At the heart of this site is an arginine that both chains of the antibody can reach, flanked by glutamines, a second arginine and a glutamate. A surface so polar and so charged asks a binder for more than grease. It asks for aromatic side chains that can lie against long polar ones, and for charges set opposite their partners.

The target is a bacterial response regulator transcription factor, one of a broad family of proteins that adjust gene activity in reply to signals. The binder is an antibody Fv, a heavy and a light variable domain. Every structure and every binding result described here was computed; none was measured in a laboratory.

Target sequence: MVTLRAAGEQSERQQGGNQALIEPLSERELEVLQLVAAGLSNREISERLFLALSTVKGHNRNIYDKLQVQRRTEAIARARELGIL

Starting antibody, heavy chain then light chain: VH: EVQLQESGPSLVKPSQTLSLTCSVTGDSITSNSWSWIRKFPGNKLEYMGYIDFRGNTYYHPSLKSRISITRDTSKNQYYLQLNSVTTEDTATYYCASGRDMVWGAGTTVTVSS VL: DIVLTQSPATLSVTPGDSVSLSCRASQSVDDQLHWYQQKSHESPRLLIKYADDLVSGIPSRFSGSGSGTDFTLSINSVETEDFGMYFCQQNYGSPDTFGGGTKLEIK

Co-folded model of the target and the binder:
């Protein structure tokens, strides 16, 4: 569990890294990316966030485009490099 | 718009090192990930590995002891080295972009005495 | 390695027929499954990415479906330029793998 203070610090780093992108990830795209990094399938993400599966897949496509990657592992690695994760 | 072209020898002797070059136009080598894929006689495709936009490499486990993928940002090129080849390495070799999933024309390499 | 099994190995059809090509993964690849076409003497061309996302410039008669382990490429009303090899690829698990291909040929 992240403490309230640690949660605030993580949120500031994530937003700073996100704003460094040419096209920043949306709030929903950030939520999806965090769950992807946690190892959830798209179906599990759709259930967790109460989204249609097609909506989750659309978010993934946008995340990959904005991070300029093709693979889940590349997306995770690039996001960690940028401080978004 | 991104275009890839393989170049290198068409014949390599067993136990030697296979060295191929991929020349890239329409994109910067540091702005994408770059792959090597080969097609064996009989139409079997094998993903050999890639180099990502930061220069980190990822290799097929069966090739890890003999493969090297590198890049030269000033020439906008990336390279395959495959050591200790055998006749089983005879294939058509392709370079490919990760973001665009575009392939080069391919180059056929025969490993023979 | 995640094994991708394509079936049938060869599919003989008449132009105008509608067909479905199967790709089955040995374990879930979620939706990280891509379809390529390779015609004689050409390099592979991406048709479908992420199971069902039709690539810009690819005719709408091509479509993809599936998730997890079972995937289908459909061609509605096959045209003469569609004959050739079709491969699936997964990039969910390391290493990336390809299916063995389906040859679409004229009956």
């Amino acid at each position: 569990m992240v403490t309230l203070r640690a949660a605030g610090e993580q949120s500031e780093r994530q937003q700073g890294g996100n704003q460094a992108l040419i096209e920043p990830l949306s709030e929903r795209e950030l939520e999806v990316l965090q769950l992807v990094a946690a190892g959830l399938s798209n179906r599990e993400i759709s259930e967790r966030l109460f989204l249609a599966l097609s909506t989750v897949k659309g978010h993934n496509r946008n995340i990959y485009d904005k991070l300029q990657v093709q693979r889940r592992t590349e997306a995770i690695a690039r996001a960690r490099e940028l401080g978004i994760l | 718009e991104v275009q890839l072209q393989e170049s290198g020898p068409s014949l390599v002797k067993p136990s030697q090192t296979l060295s191929l070059t991929c020349s890239v136009t329409g994109d910067s080598i540091t702005s994408n990930s770059w792959s090597w894929i080969r097609k064996f006689p009989g139409n079997k495709l094998e993903y050999m590995g890639y180099i990502d936009f930061r220069g980190n490499t990822y290799y097929h486990p069966s090739l890890k002891s003999r493969i090297s993928i590198t890049r030269d940002t000033s020439k906008n090129q990336y390279y395959l080295q495959l050591n200790s080849v055998t006749t089983e390495d005879t294939a058509t070799y392709y370079c490919a972009s990760g973001r665009d999933m575009v392939w080069g024309a391919g180059t056929t390499v025969t490993v023979s005495s | 390695d995640i094994v991708l099994t394509q079936s049938p190995a060869t599919l003989s059809v008449t132009p105008g027929d509608s067909v479905s090509l199967s790709c089955r993964a040995s374990q879930s690849v979620d939706d990280q499954l891509h379809w390529y076409q390779q015609k004689s003497h050409e390099s592979p061309r991406l048709l479908i990415k992420y199971a069902d996302d039709l690539v810009s410039g690819i005719p709408s008669r091509f479509s993809g479906s599936g998730s997890g382990t079972d995937f289908t490429l459909s061609i509605n009303s096959v045209e003469t330029e569609d004959f050739g090899m079709y491969f699936c690829q997964q990039n969910y698990g390391s290493p990336d793998t390809f299916g063995g291909g389906t040859k679409l040929e004229i009956k």

Numbering runs sequentially along each chain, so it won't match the usual antibody schemes. The central arginine is target Arg71. In the starting model, heavy Tyr47 hydrogen-bonded to it, heavy Tyr50 lay against it and target Glu74, and light Asp96 formed a salt bridge with it. Further out, heavy Arg54 paired with target Glu81, while the light chain's aspartates faced target Asn42, Lys57 and Arg61. Each candidate below was built on the current lead, which at first was this starting antibody.

The first candidate carried heavy Ser35Val + Arg99Glu, and the pair was predicted to be severely damaging, so the start remained the current lead. Ser35, in CDR-H1, had no steady contact with the target. Arg99, in CDR-H3, had rested against target Gln68. With both changes, the model could no longer place the antibody with confidence, so there were no new contacts to interpret. Arg99Glu reversed a charge, but the result can't be assigned to either change.

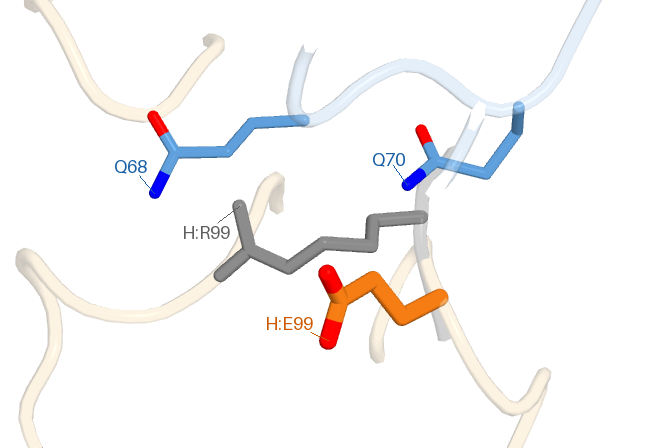
Heavy Arg99Glu near target Gln68 and Gln70, with the old side chain in gray, the new one in orange and the target's residues in blue. Dashes in these pictures mark polar contacts in a single prediction; a bond that most other predictions lack is treated as absent in the text.

Next came light Asp30Thr + Asp53Tyr + Asn91Glu, a trio also predicted to be severely damaging; it was not carried forward. In the current lead, Asp30 of CDR-L1 touched target Ser41 and Asn42 and hydrogen-bonded to Asn42, through both its side chain and its backbone. Asp53 of CDR-L2 made a salt bridge with target Arg61, and Asn91 of CDR-L3 lay against Arg71. No reliable placement survived the changes. Losing the negative charge opposite Arg61 may have contributed, though the trio doesn't separate the three effects.

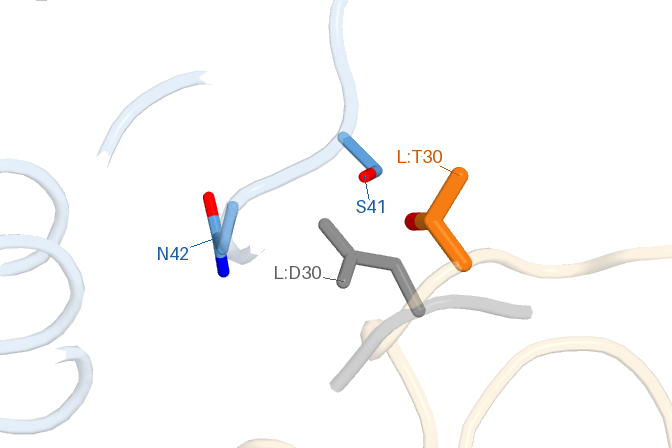
Light Asp30Thr beside target Ser41 and Asn42.

A single change in CDR-H2 followed: heavy Tyr50Asn, predicted to be damaging, though not as severely as the candidates before it. The current lead stayed in place. Tyr50 had spread its ring against target Arg71 and Glu74. Asn50 hydrogen-bonded to both, so polar contact was gained while the aromatic surface was lost. Elsewhere, heavy Met101 lost its contact with target Gln70, and light Tyr50 lost its hydrogen bond to that residue's backbone. The likely lesson is that hydrogen bonds from a small side chain did not make up for the broad contact of the ring.

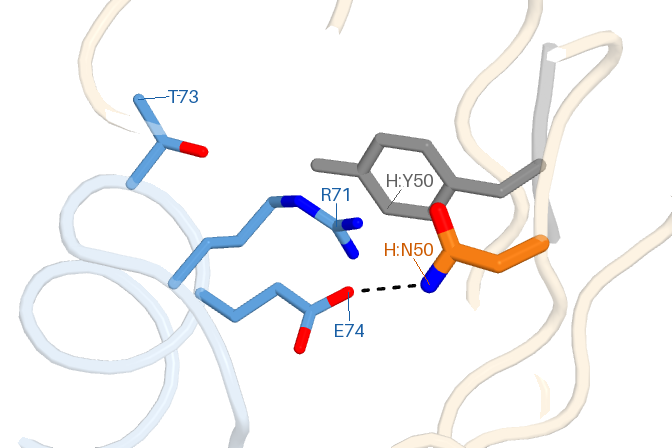
Heavy Tyr50Asn near target Arg71, Thr73 and Glu74.

Heavy Ser35Ile was then tried alone, and it was predicted to be severely damaging, leaving the lead unchanged. Ser35 had no steady contact with the target, yet with isoleucine there the model lost any confident placement. The contacts don't explain this. One possibility is that a bulkier, greasier side chain disturbed the antibody's own packing.

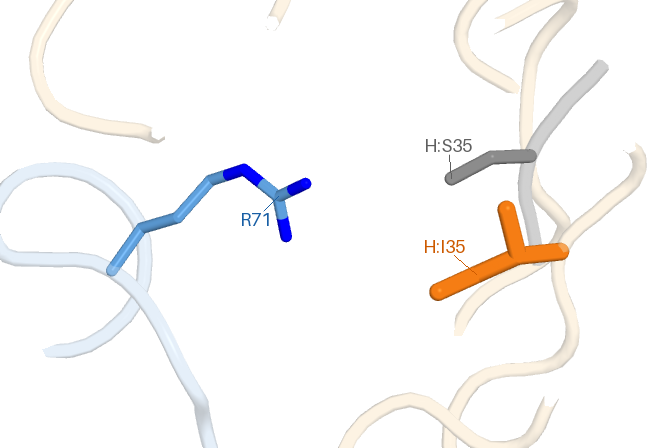
Heavy Ser35Ile, drawn with target Arg71.

In CDR-L1, light Gln32Ser was predicted to be advantageous, and it became the current lead. Gln32 had only grazed target Tyr64 and Arg72, and Ser32 made no steady contact at all. Other contacts thinned too: heavy Met101 left target Gln70, and light Asp52 gave up its salt bridge with Arg61. Nothing in the contacts accounts for the improvement, a reminder that a longer list of contacts isn't always a better interface.

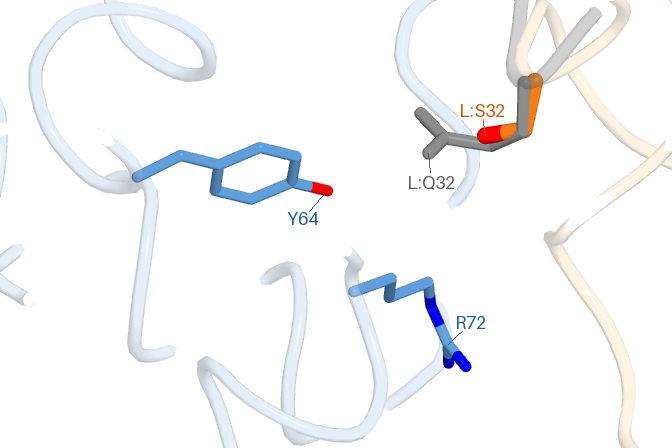
Light Gln32Ser near target Tyr64 and Arg72.

The next candidate combined light Tyr50Leu + Asp53Trp + Asn91Pro. It was predicted to be damaging, and the lead did not change. Tyr50, in CDR-L2, had sat against target Tyr64 and hydrogen-bonded to the backbone of Gln70; Leu50 kept the first contact but could not make the second. Trp53 replaced a salt bridge to Arg61 with contact against Arg61 and Asp65. Pro91, like Asn91 before it, made only slight contact with Arg71. The whole antibody shifted, and heavy Tyr50 lost its contacts with Glu74, although heavy Ser33 gained a hydrogen bond there. The polar partners given up in CDR-L2 are a plausible cause, but no single change can be blamed.

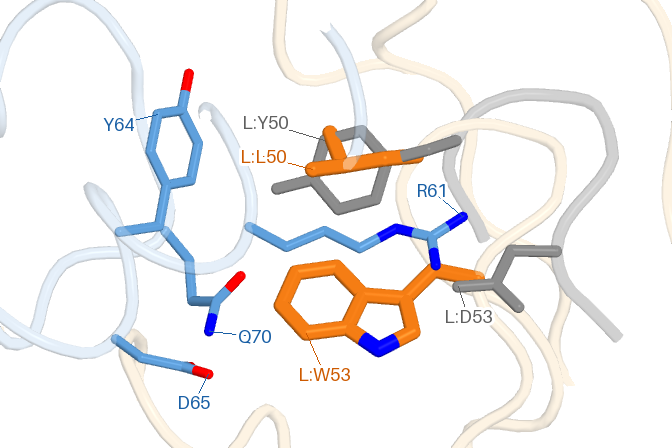
Light Tyr50Leu and Asp53Trp, with target Arg61, Tyr64, Asp65 and Gln70.

Light Ser94Asp, a lone change in CDR-L3, was predicted to be tolerated, with no clear gain or loss, and the current lead was kept. Ser94 had no steady contact; Asp94 lightly touched target Arg71 and Thr73. Around it, heavy Arg54 came to rest on Glu81 and light Tyr92 gained a backbone hydrogen bond to Arg72, while heavy Tyr50 lost its contacts with Glu74. These gains and losses may simply have offset each other.

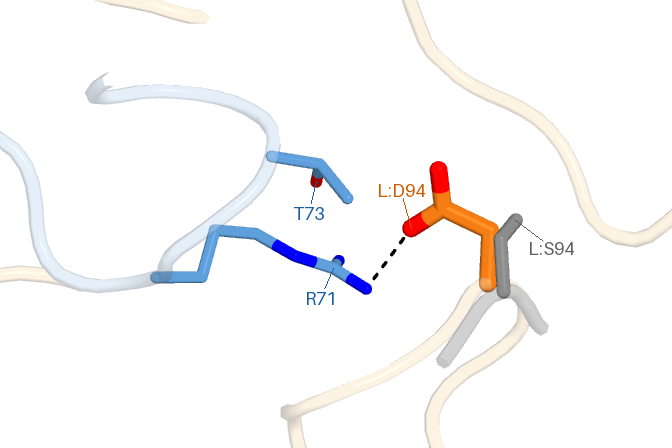
Light Ser94Asp near target Arg71 and Thr73.

Heavy Tyr50Trp + Gly98Lys were then joined with light Asp53Glu, a combination predicted to be severely damaging and not carried forward. The antibody settled in a different position on the target. Heavy Tyr50 had bonded to Glu74 and lain against it and Arg71; Trp50 instead met target Leu40 and Glu44. Gly98 had scarcely touched Gln70, whereas Lys98 lay on Gly39 and made a salt bridge with Glu44. Light Glu53 sat against Arg71 rather than pairing with Arg61. The new lysine's attraction to Glu44 may have helped to hold the altered position, but the three changes weren't separated.

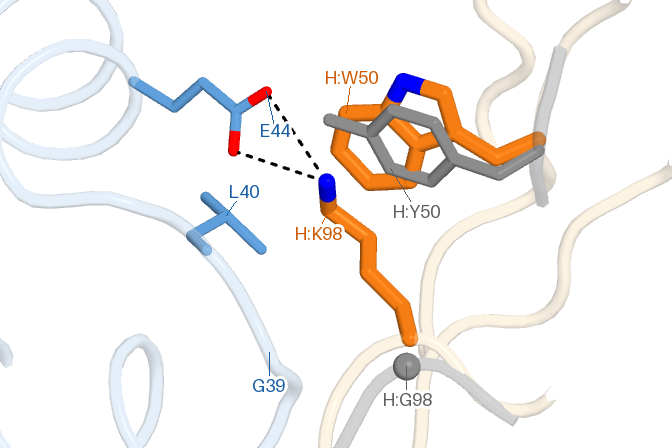
Heavy Tyr50Trp and Gly98Lys near target Gly39, Leu40 and Glu44, with the old binder laid onto the new pose.

Heavy Asn32Gly was tested with light Val55Gln + Ser94Asp, and together they were predicted to be advantageous; this candidate became the current lead. Gly32, in CDR-H1, made only passing contact with target Gln68 and Gln70, much as Asn32 had with Gln70. Position 55 of the light chain touched nothing steadily before or after. Light Asp94 now hydrogen-bonded to Thr73 and rested against it. Heavy Ser33 gained a hydrogen bond to Glu74 as heavy Tyr50 lost its own, and heavy Arg54 came to lie on Arg78. Less favorably, heavy Asp52 now sat near Glu74, negative beside negative. Asp94 alone had earlier been neutral, so the gain belongs to the combination, not to any one member.

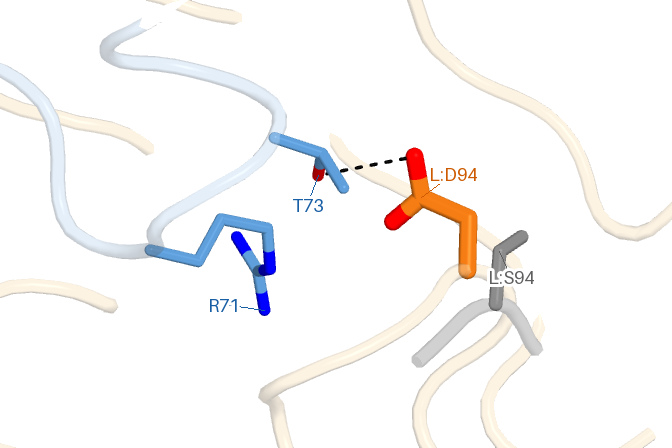
Light Ser94Asp near target Arg71 and Thr73, in the candidate that also carried heavy Asn32Gly and light Val55Gln.

At the edge of the light chain's footprint, light Asp30Tyr was predicted to be severely damaging, and the lead stood. Asp30 had kept its contacts with target Ser41 and Asn42, including the hydrogen bonds to Asn42. With tyrosine there, no trustworthy placement remained. A bulky, uncharged ring probably could not stand in for a compact, charged side chain at this spot.

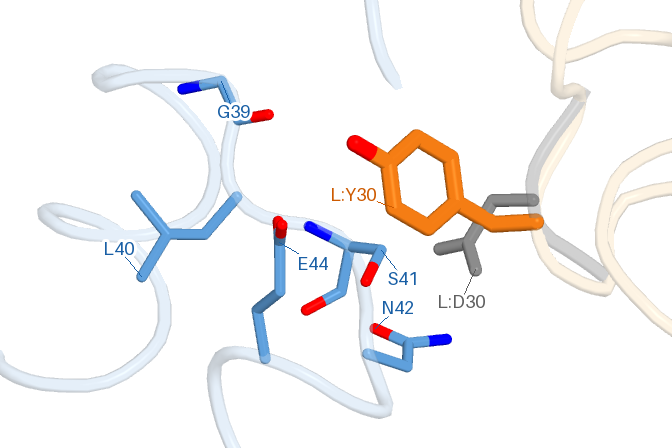
Light Asp30Tyr with target Gly39, Leu40, Ser41, Asn42 and Glu44, the variant laid onto the earlier design's pose.

Two heavy-chain changes came next, Ser33His + Phe53Glu, predicted to be severely damaging as a pair; the lead was retained. Ser33 of CDR-H1 had hydrogen-bonded to target Gln70 and Glu74, with its backbone also bonding to Gln70. Phe53 of CDR-H2 had covered Gln68 and Arg78. The model found no dependable placement for the double change. Histidine is much larger than serine and may have crowded a close-fitting spot, but Phe53Glu could equally have been responsible.

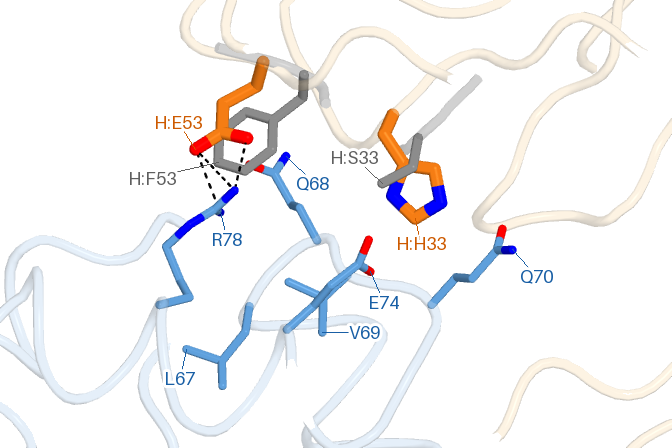
Heavy Ser33His and Phe53Glu, with target Leu67, Gln68, Val69, Gln70, Glu74 and Arg78.

Heavy Phe53Leu, on its own, was predicted to be tolerated, and the current lead remained as it was. Leu53 held on to target Gln68 but let go of Arg78, and heavy Asp52 moved away from Glu74. Leucine is smaller than phenylalanine but still greasy, which may be enough to preserve the part of the contact that mattered.

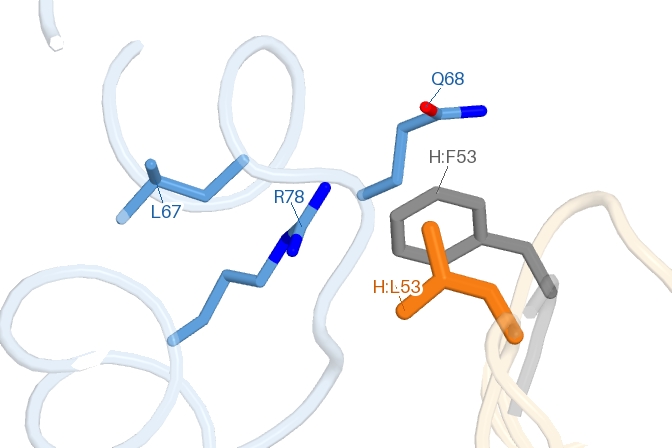
Heavy Phe53Leu near target Leu67, Gln68 and Arg78.

Heavy Arg99Leu + light Asp31Trp was predicted to be severely damaging, so it was set aside. Heavy Arg99 had rested on target Gln70; Leu99 moved to Gln68 and Val69. Light Asp31, in CDR-L1, had hydrogen-bonded to Asn42 and formed a salt bridge with Lys57, while Trp31 merely lay against both. Several contacts appeared elsewhere, among them light Tyr50's with Tyr64 and the backbone of Gln70, without rescuing the prediction. Removing the negative charge opposite Lys57 is a reasonable suspect, but Arg99Leu was never tested separately.

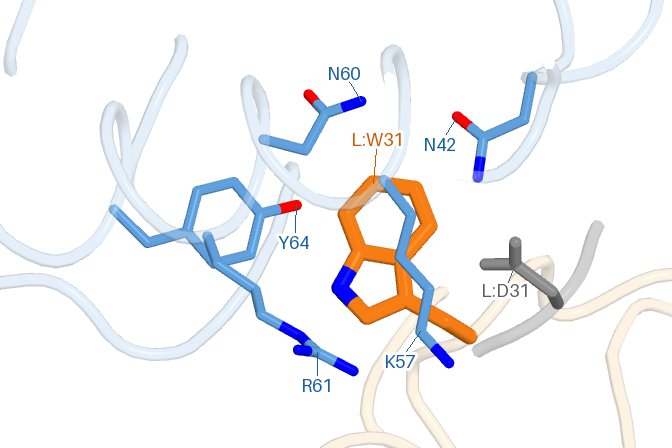
Light Asp31Trp with target Asn42, Lys57, Asn60, Arg61 and Tyr64.

The following candidate brought together heavy Gly32Arg + light Ser32Glu + light Gln55Val, and this set was predicted to be severely damaging, with no change of lead. Heavy Gly32 had only skimmed target Gln68 and Gln70, and the two light-chain positions had no steady contact. Even so, the model lost its confident placement. The contacts can't say why. Valine had occupied light position 55 in earlier leads, so the newly introduced charges look like the likelier trouble.

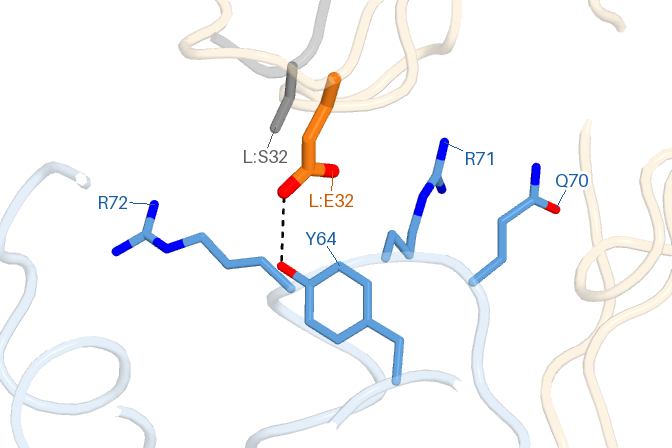
Light Ser32Glu near target Tyr64, Gln70, Arg71 and Arg72.

Heavy Asn56Asp, in CDR-H2, was predicted to be tolerated, and the lead was not replaced. Asn56 had barely met target Glu81; Asp56 put a negative charge close to that glutamate. The mismatch appeared to cost little, perhaps because this position contributed so little to begin with.

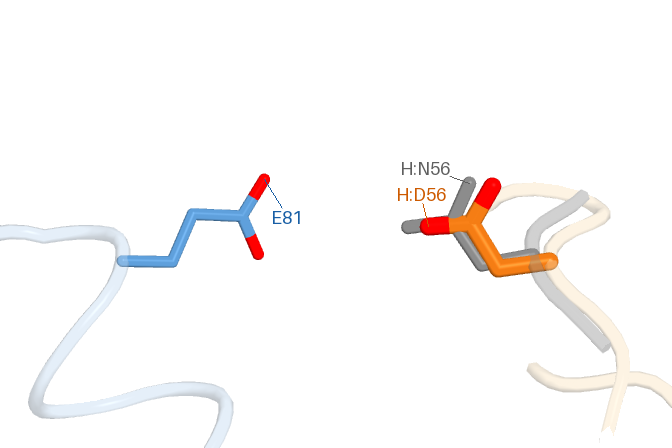
Heavy Asn56Asp near target Glu81.

Heavy Trp34Asn + light Gly93Tyr was predicted to be advantageous, and the pair was carried forward as the current lead. Heavy position 34 had no steady contact with the target before or after. In CDR-L3, Gly93 had brushed target Thr73, and Tyr93 brushed Arg72 instead. Such faint contacts don't explain the gain, nor do they show which change supplied it.

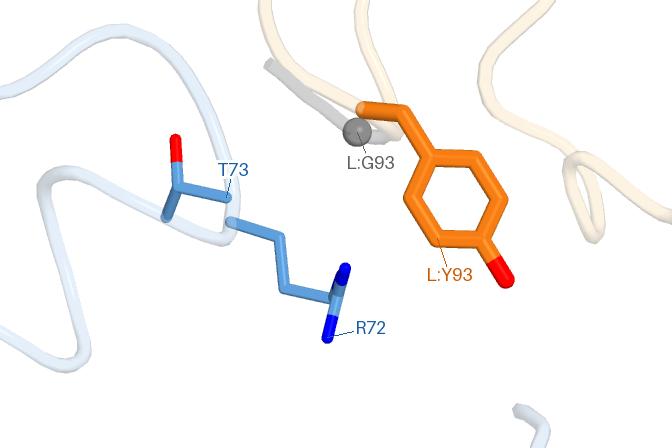
Light Gly93Tyr near target Arg72 and Thr73.

Heavy Tyr50Asp was predicted to be severely damaging, leaving the lead untouched. Tyr50 had again been lying against target Arg71 and Glu74, and with aspartate the confident placement vanished. Aspartate lacks the ring and would bring a negative charge toward Glu74, which may have outweighed any attraction to Arg71.

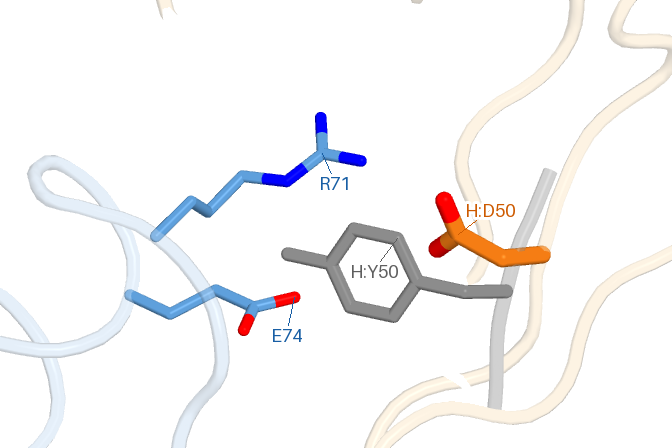
Heavy Tyr50Asp near target Arg71 and Glu74.

Heavy Asp52Tyr, also in CDR-H2, was predicted to be damaging, and the current lead held. Asp52 had sat uncomfortably near target Glu74, so its removal might have looked helpful. Tyr52 only grazed Glu74, Ala77 and Glu81. Heavy Asn56 gained a hydrogen bond to Glu81, but light Tyr50 lost its contact with Arg61. That loss may have mattered, though the contacts don't settle the question.

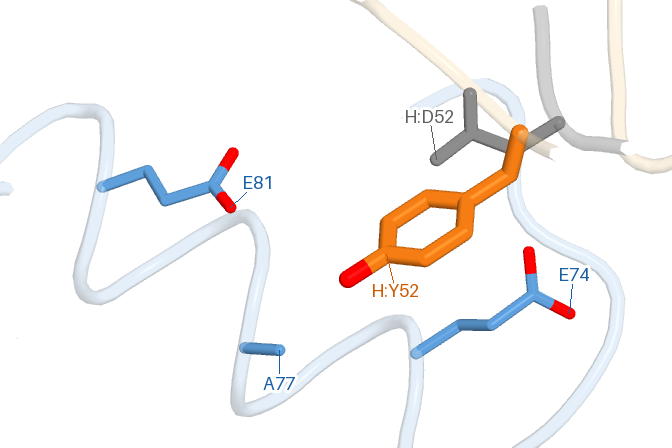
Heavy Asp52Tyr near target Glu74, Ala77 and Glu81.

The best design overall was therefore the candidate that added heavy Trp34Asn and light Gly93Tyr. It also carried heavy Asn32Gly and light Gln32Ser, Val55Gln and Ser94Asp, and its predicted binding was far better than the starting antibody's.

Final antibody, heavy chain then light chain: VH: EVQLQESGPSLVKPSQTLSLTCSVTGDSITSGSNSWIRKFPGNKLEYMGYIDFRGNTYYHPSLKSRISITRDTSKNQYYLQLNSVTTEDTATYYCASGRDMVWGAGTTVTVSS VL: DIVLTQSPATLSVTPGDSVSLSCRASQSVDDSLHWYQQKSHESPRLLIKYADDLQSGIPSRFSGSGSGTDFTLSINSVETEDFGMYFCQQNYYDPDTFGGGTKLEIK

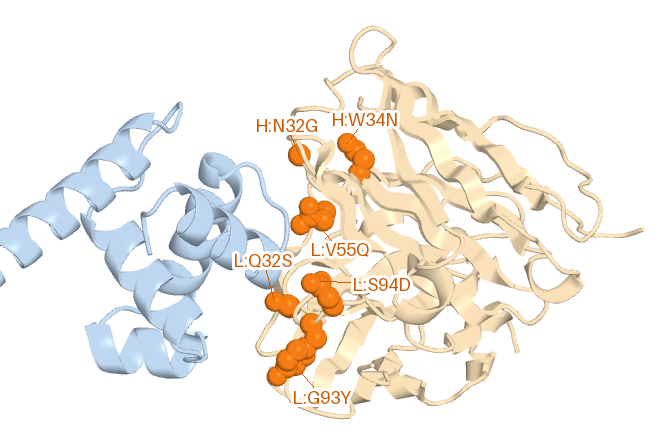
The whole final complex, with the target in pale blue, the binder in pale orange, and the side chains that differ from the start shown as orange spheres.

What this target wants, as far as the predictions show, is a binder that surrounds Arg71 with aromatic and polar contacts and anchors both edges with charge. At heavy position 50, they favor tyrosine against Arg71 and Glu74: asparagine and aspartate each did worse alone, and tryptophan failed only in a combination. Heavy position 53 suits a greasy side chain over Gln68, either phenylalanine or leucine; glutamate there remains doubtful because it was tested only alongside Ser33His. Heavy Ser33, bonded to Gln70 and Glu74, and heavy Arg54, paired with Glu81, look worth keeping, though neither was tested alone. Heavy Asp52 is better kept than changed to tyrosine, despite its awkward neighbor.

On the light chain, the predictions favor aspartate at position 30, beside Ser41 and Asn42, and probably at position 31, opposite Lys57. Asp96 serves Arg71 in the same way, by charge, though it was never varied. Tyr50 and Asn91 also belong to the final interface, but their replacements were tested only in groups. Asp94, which reaches Thr73, was neutral alone and part of a gain in company.

The main things to avoid are losing the ring at heavy position 50, replacing light Asp30, and putting bulky greasy residues at heavy position 35, where isoleucine alone was enough to undo the prediction. Quiet positions deserve attention too: light Gln32Ser helped without adding any contact. Where changes came together, their separate effects remain open.